Engineer: The target is the bacterial transcription termination/antitermination protein NusG. Where on it does our nanobody sit?

Analyst: Across a face built from strands, loops and a short helical stretch, where hydrophobic side chains lie beside glutamates. Every structure and effect on binding discussed here is computed by a model, not measured.

Engineer: The target sequence is MSEAKWYVVHTYSGYENKVKVDIEKTIENRHLEDQILEVRVPLQEVAELKNGALKQVQKKMFPGYVLLNMVMNDDTWYVVRNTRGVTGFVGPGSKPVPLTEEEMLPLGIKKEEIQVDFAEGDTVVVTGGAWKDTVGVITALNVQKQTATINVELFGRETPVEISFAEIKQM

The starting nanobody is DVQLQASGGGSVQAGGSLRLSCVASQNIFSGAAVGWYRQVPGSQRERVALIGSVVIMYAGSVEGRFTISRDNAKNSIYLQMNNLKPEDSAVYYCRAYKGRAYWGQGTQVTVSS

Structure prediction before any mutation:
Amino acid sequence: MSEAKWYVVHTYSGYENKVKVDIEKTIENRHLEDQILEVRVPLQEVAELKNGALKQVQKKMFPGYVLLNMVMNDDTWYVVRNTRGVTGFVGPGSKPVPLTEEEMLPLGIKKEEIQVDFAEGDTVVVTGGAWKDTVGVITALNVQKQTATINVELFGRETPVEISFAEIKQM
Amino acid sequence: DVQLQASGGGSVQAGGSLRLSCVASQNIFSGAAVGWYRQVPGSQRERVALIGSVVIMYAGSVEGRFTISRDNAKNSIYLQMNNLKPEDSAVYYCRAYKGRAYWGQGTQVTVSS
């Protein structure tokens, strides 16, 4: 079975959301949900100073581009290429080429994770938050949440607390 | 350990050009996704350009004026910045993605009107 992969199409600037909506409508009308799995306008949150306060706003990473998680074949290619506002697939030689793993990170398809060399049994110190300066031993790691569980003494008992990787360091 | 060294910043009048370079201490750019980012005080870093195996992409505000390029033999990436505007003033950073992310220290670009 052909697998879905991530592709990039170029659009006219300002057409990104229209292209997304139109492709999603075509997916529904032609029952292509198993072949065109996701249409995404690449966004990032950006802090802007507005009226003296920082506000989080969504900003297009690269205007004029739309990402597609799709099985590539003549039918899916035709549907996407003929959507109003699409100028073509991105790739060397103008042929659709799936994104590499390394390209997925900066485009927001995969989340960037803090690489850690922490392990269960390591002694760490909490560097911030309510537990700052507490020393404890790591009992569990959760890479998806980017947290470690450490035992701290509370009311004479060891109590597990979950602390962000960003708020601990090894001793 | 991989280090990225960015250089080529400076002061220039509006309409001028600058060329930024980012040199890696090891062969990291081959097969990597590599980008230039910029940051003004009080804002988060924003993406300016990306070069990978499949895509070359630019922020809309710089498209047509900036060109990202890669020279794997010299372990270097470049950002040619033409027709500079005061809005382009920022600290510019290079970043490489290969297995993990690597950042360079910034180089200041100042464009006076």

Numbering runs sequentially along each chain, with no antibody scheme, and mutations are always in the binder. In CDR2, V54 rests against target V97, L99 and E103, and its backbone hydrogen-bonds to E103. What does V54E do?

Analyst: The predicted effect is strongly negative, and the model finds no reliable binding pose. A carboxylate probably sits badly among hydrophobic side chains and next to another glutamate. The start remains the parent sequence.

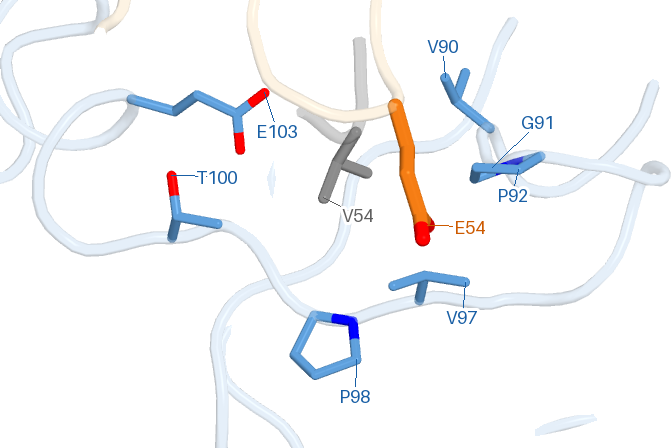
V54E overlaid on the parent's pose near target V97 and E103, with the old side chain gray, the new one orange and target residues blue. Throughout, dashed lines are the polar contacts of just the one model drawn; the text counts only contacts that most of the models share.

Engineer: And V54W, replacing that same valine with a large aromatic?

Analyst: It scores far below the parent sequence, again without a dependable pose. The indole may be too bulky for the way this loop sits in the starting design.

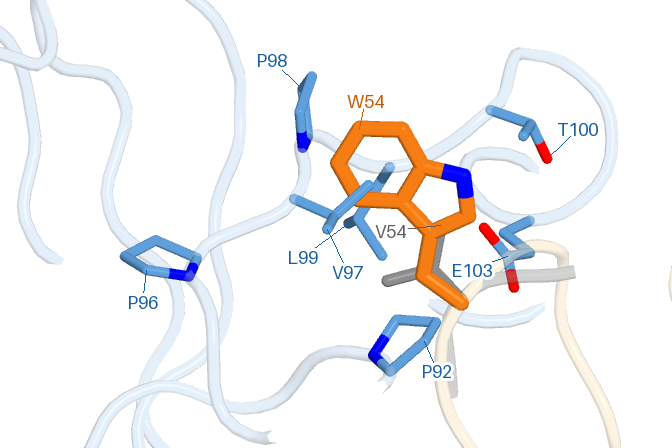
V54W overlaid on the parent's pose, with target P92, V97, L99 and E103.

Engineer: In CDR1, A32 only grazes target E102, while the backbone of S53 in CDR2 hydrogen-bonds to target E103. What about A32S/S53D?

Analyst: That mutant is a much poorer predicted binder, with no trustworthy placement. Repulsion between the aspartate and those glutamates is plausible, though the two mutations can't be separated.

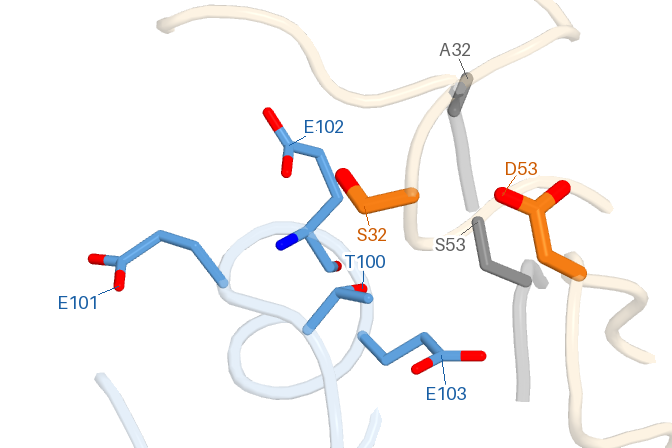
A32S/S53D overlaid on the parent's pose, beside target E102 and E103.

Engineer: V54I/A101G alters the valine lying on target V97, L99 and E103, plus a CDR3 alanine that brushes target E112. How does it compare?

Analyst: It comes out ahead in the prediction and becomes the parent sequence. I54 keeps V97 and E103, including the backbone bond, but leaves L99, and G101 still only brushes E112. Binder R47 gains contact with target Q44, and the backbone of binder I56 bonds to target Y65. The loops may settle more comfortably, but neither mutation can take sole credit.

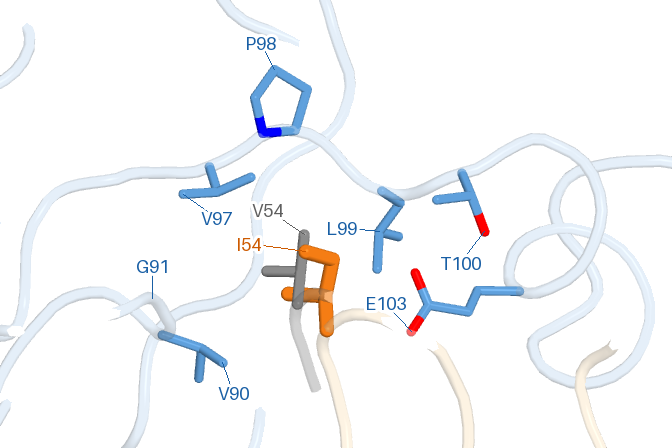
V54I with target V90, V97, L99 and E103.

Engineer: R100 in CDR3 has only glancing contact with target L105, E112, E113 and Q115. What happens with R100G?

Analyst: It is expected to reduce affinity. The glycine makes no lasting contact, and binder R47 loses target Q44. Arginine may offer useful positive charge near those glutamates even without close packing, or glycine may loosen the loop. R100 stays.

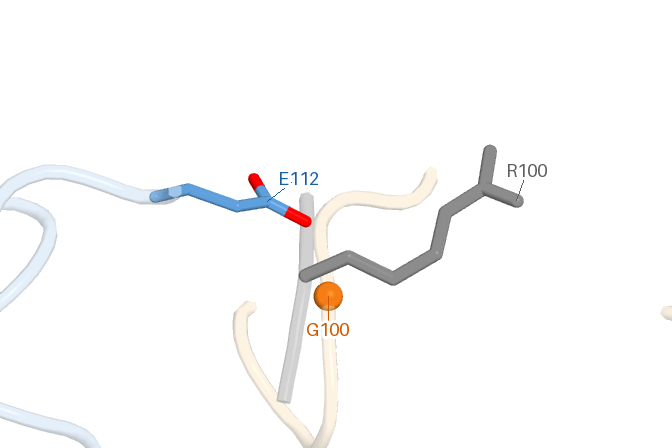
R100G near target E112, with the old binder overlaid on the new pose.

Engineer: G52 in CDR2 hardly reaches target E103. What is the prediction for G52L?

Analyst: It scores far above the parent sequence and replaces it. L52 lies against target E103 and L107, probably filling space that glycine leaves empty. In the framework, S43 now hydrogen-bonds to target Q56, E46 meets target V46, and the R47 backbone bonds to target Q44. Meanwhile binder A33 leaves E102, and binder I54 and V55 give up their backbone bonds to E103, so the interface seems to resettle around the leucine.

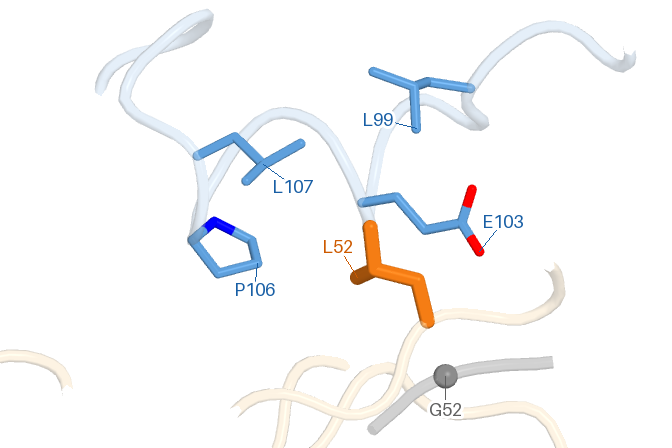
G52L with target L99, E103, P106 and L107, the old binder overlaid on the new pose.

Engineer: In this parent sequence, I56 of CDR2 just skims target Y65. Does I56T matter?

Analyst: The predicted effect is neutral. Threonine skims Y65 too, which suggests the side chain contributes little. A backbone bond that binder G101 now makes to target E112 in the parent is absent, at no evident cost. I56 is kept.

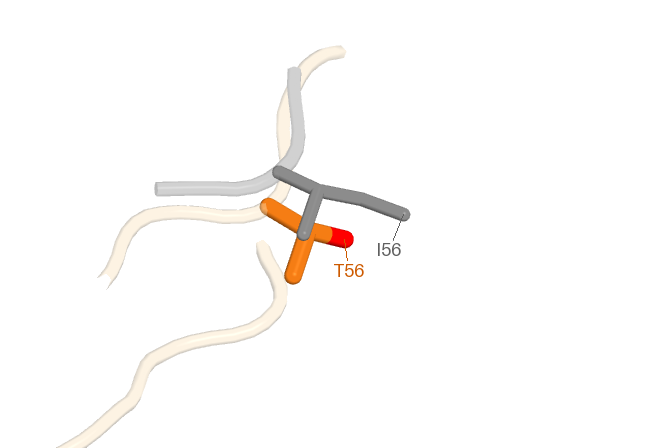
I56T, with no target residue close enough to be drawn.

Engineer: L52A/G101A changes the leucine against target E103 and L107, and the glycine whose backbone bonds to target E112. Where does it land?

Analyst: Far behind in the prediction, with no convincing pose. Losing the leucine's packing is a likely cause, although G101A comes with it. Earlier designs hold a pose with only glycine at 52, so lost bulk may not be the whole explanation.

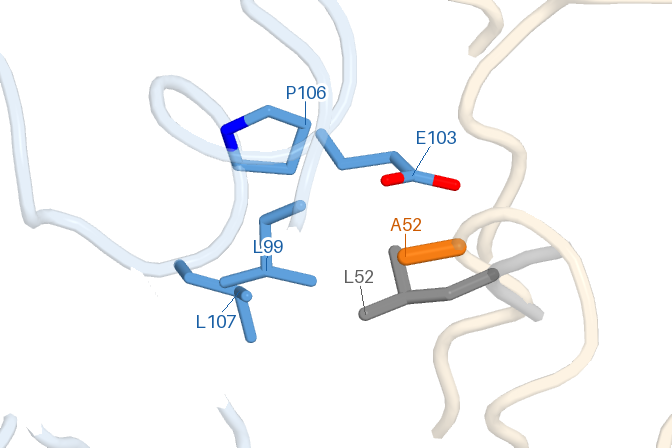
L52A with target L99, E103, P106 and L107.

Engineer: I54 now rests on target V90 and V97. What about I54A/G101A, which again alters the glycine bonded to target E112?

Analyst: It scores level with the parent sequence and isn't carried forward. A54 keeps only V97, and A101 has no stable contact, while binder Y97 picks up a hydrogen bond to E112. Since G101A is tolerated here, L52A looks like the main problem in the previous mutant.

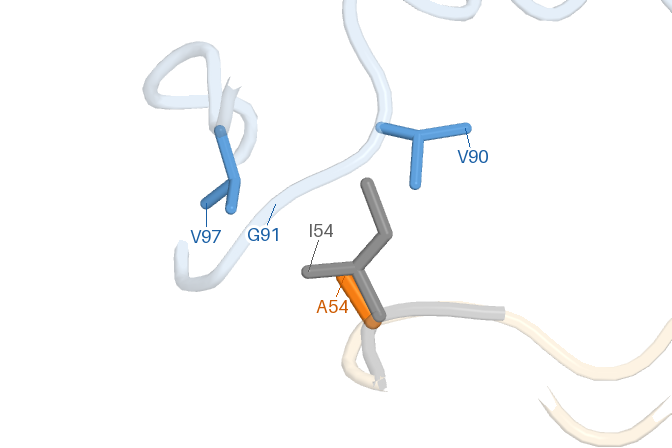
I54A with target V90, G91 and V97.

Engineer: L52R/Y58F swaps the leucine on target E103 and L107, and a CDR2 tyrosine that lightly touches target M61, F62 and P63. What is the result?

Analyst: It is expected to reduce affinity sharply, and no reliable pose emerges. Arginine might seem a match for E103, but it would probably bury a charge against L107. A contribution from Y58F can't be excluded.

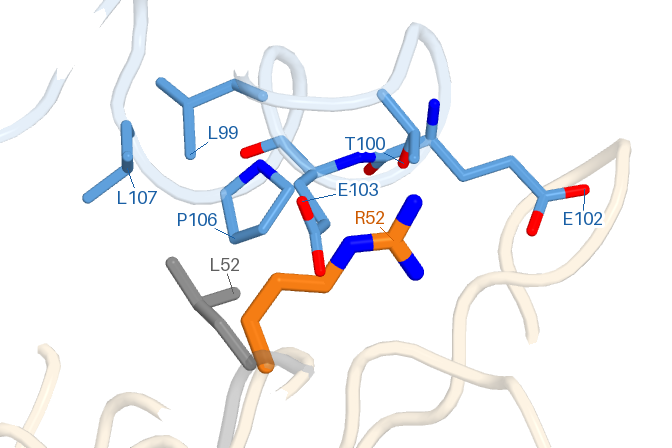
L52R overlaid on the parent's pose, with target L99, E102, E103 and L107.

Engineer: In CDR3, Y97 lies on target L105 and P106, and K98 grazes target E102. How does Y97F/K98H fare?

Analyst: Predicted binding is essentially unchanged, so the parent sequence stands. F97 covers the same residues, and H98 grazes E102 as the lysine does. Neither the hydroxyl nor the lysine's charge appears essential.

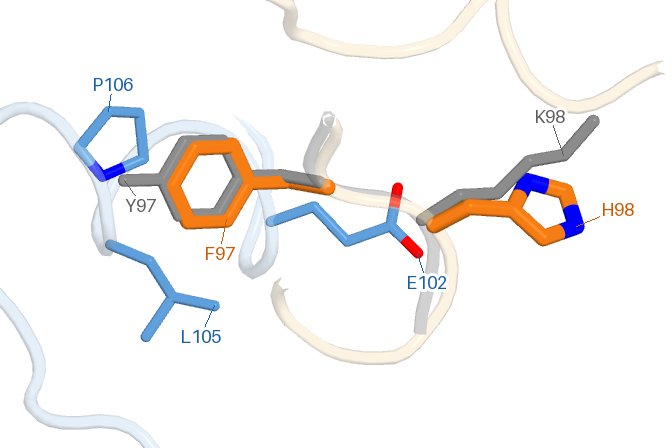
Y97F/K98H with target E102, L105 and P106.

Engineer: What does I54Y do to the isoleucine's contact with target V90 and V97?

Analyst: The predicted effect is positive, and this mutant becomes the parent sequence. Y54 keeps V97 and trades V90 for target G91 and P92. A flat ring probably suits that glycine and proline surface. Tryptophan's poor showing comes from a design without L52, so the difference could reflect either ring size or the loop's seating.

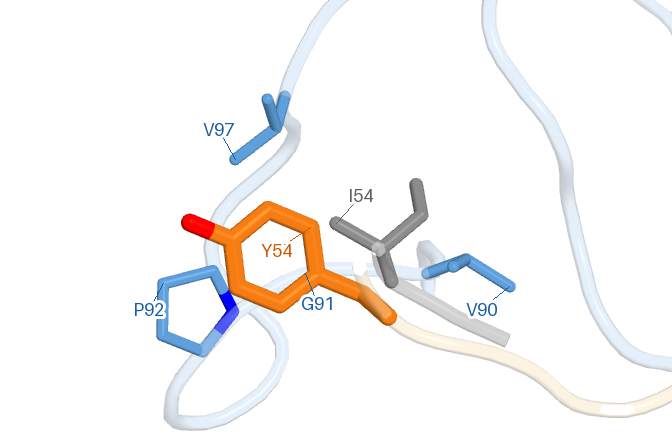
I54Y with target V90, G91, P92 and V97.

Engineer: Its CDR2 neighbor V55 nestles against target Y65 and V90. And V55E?

Analyst: That is a far poorer predicted binder, which the model can't place with confidence. The likely cost is stripping water from a carboxylate in a largely nonpolar spot.

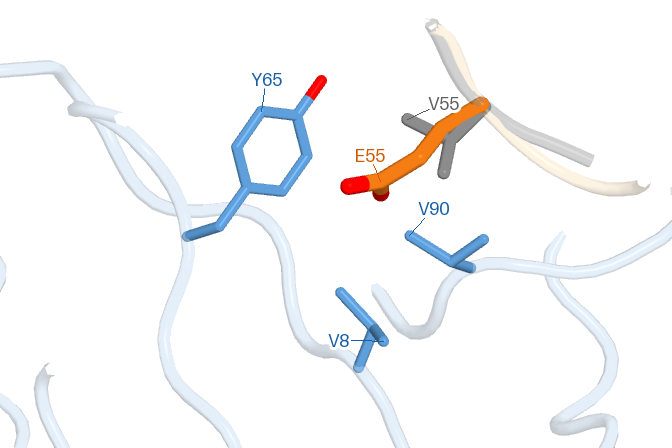
V55E overlaid on the parent's pose, with target V8, Y65 and V90.

Engineer: L50 in CDR2 sits against target F62, P106 and L107. What about L50I?

Analyst: The two tie in the prediction, and L50 stays. Isoleucine reaches the same residues, while binder R47 adds packing against target P106 and binder M57 against target L107. This patch seems to accept either branched shape.

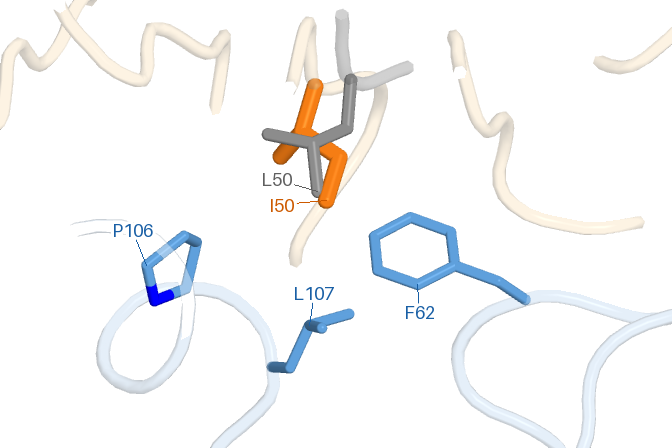
L50I with target F62, P106 and L107.

Engineer: Y97 currently covers target E102, L105 and P106. How does Y97I compare?

Analyst: No real change in affinity is expected, and it isn't adopted. I97 covers the same residues, and binder M57 gains target L107 as binder L50 loses it. Hydrophobic bulk appears sufficient here, with or without a ring.

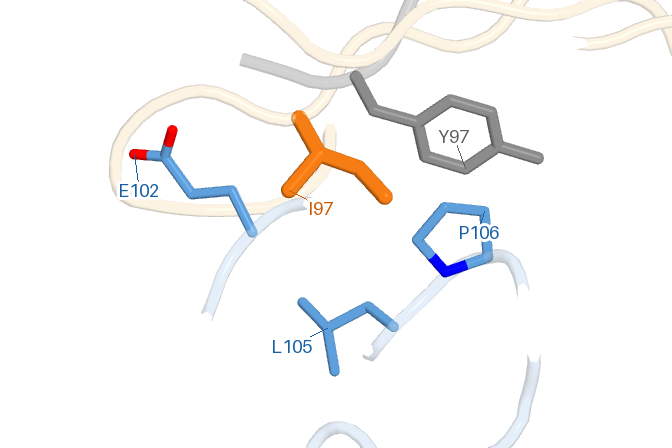
Y97I with target E102, L105 and P106.

Engineer: And L52I, at the leucine touching target E103 and L107?

Analyst: It comes out behind in the prediction. I52 keeps E103 but loses L107, and binder M57 picking up L107 doesn't compensate. Isoleucine branches closer to the backbone, which probably fits this space less well. The leucine stays.

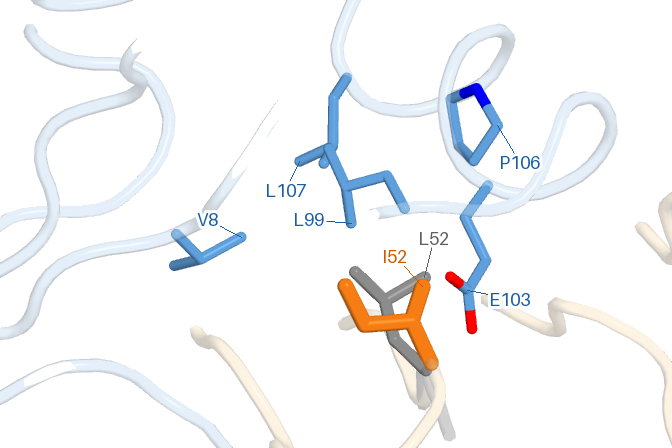
L52I with target L99, E103, P106 and L107.

Engineer: L50M/G101S changes the leucine on target F62, P106 and L107, and the glycine with the backbone bond to target E112. What is the outcome?

Analyst: It scores below the parent sequence. M50 touches the same residues and S101 adds a side-chain hydrogen bond to E112, but binder Y97 loses target P106. The contacts don't clearly explain the drop or show which mutation causes it.

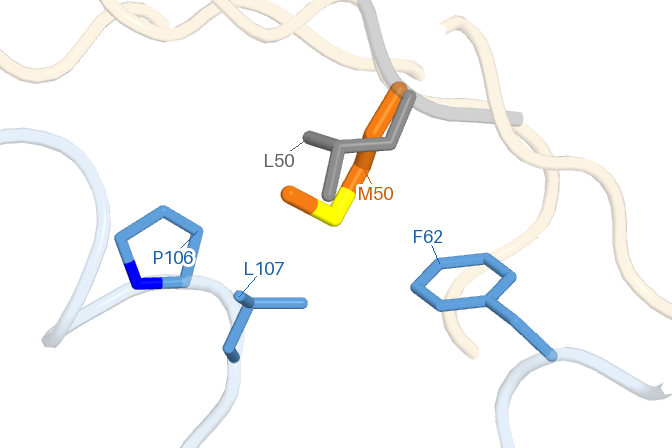
L50M with target F62, P106 and L107.

Engineer: Which design is best overall?

Analyst: The one carrying G52L/V54Y/A101G. It is a far better predicted binder than the start, with a confidently modelled interface.

Its sequence is DVQLQASGGGSVQAGGSLRLSCVASQNIFSGAAVGWYRQVPGSQRERVALILSYVIMYAGSVEGRFTISRDNAKNSIYLQMNNLKPEDSAVYYCRAYKGRGYWGQGTQVTVSS

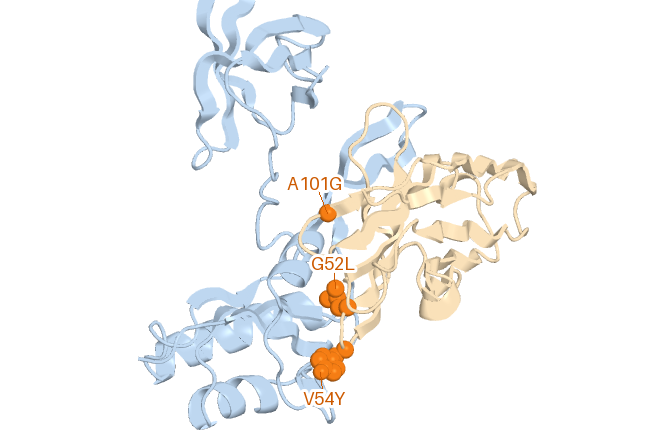
The final complex, with the target pale blue, the binder pale orange and side chains that differ from the start as orange spheres.

Engineer: So what does this target want from a binder?

Analyst: The predictions favor a hydrophobic CDR2 surface. Leucine at 52, against target E103 and L107, is the clearest preference. Leucine or isoleucine at 50 covers target F62, P106 and L107. Tyrosine at 54 suits target G91, P92 and V97, valine at 55 meets target Y65 and V90, and M57 lies on target V8, F62 and Y65. In CDR3, position 97 takes tyrosine, phenylalanine or isoleucine over target L105 and P106.

Polar contacts surround that core in the model. Binder S53 hydrogen-bonds to target E103, R95 forms a salt bridge with target E112, and the G99 and G101 backbones bond to target E102 and E112. Framework R47 lies on target M61 and F62 and bonds to target Q44 and P106. Of these, only 53 and 101 are varied, and never alone. Keeping R100 is favored over glycine.

The predictions argue against acidic side chains at 54 and 55, and probably at 53. They also disfavor tryptophan at 54 in the starting design, isoleucine at 52, and probably alanine or arginine there too. An added hydrogen bond is no guarantee of a predicted gain, and the clearest improvements come from side chains that fit the target's nonpolar surfaces.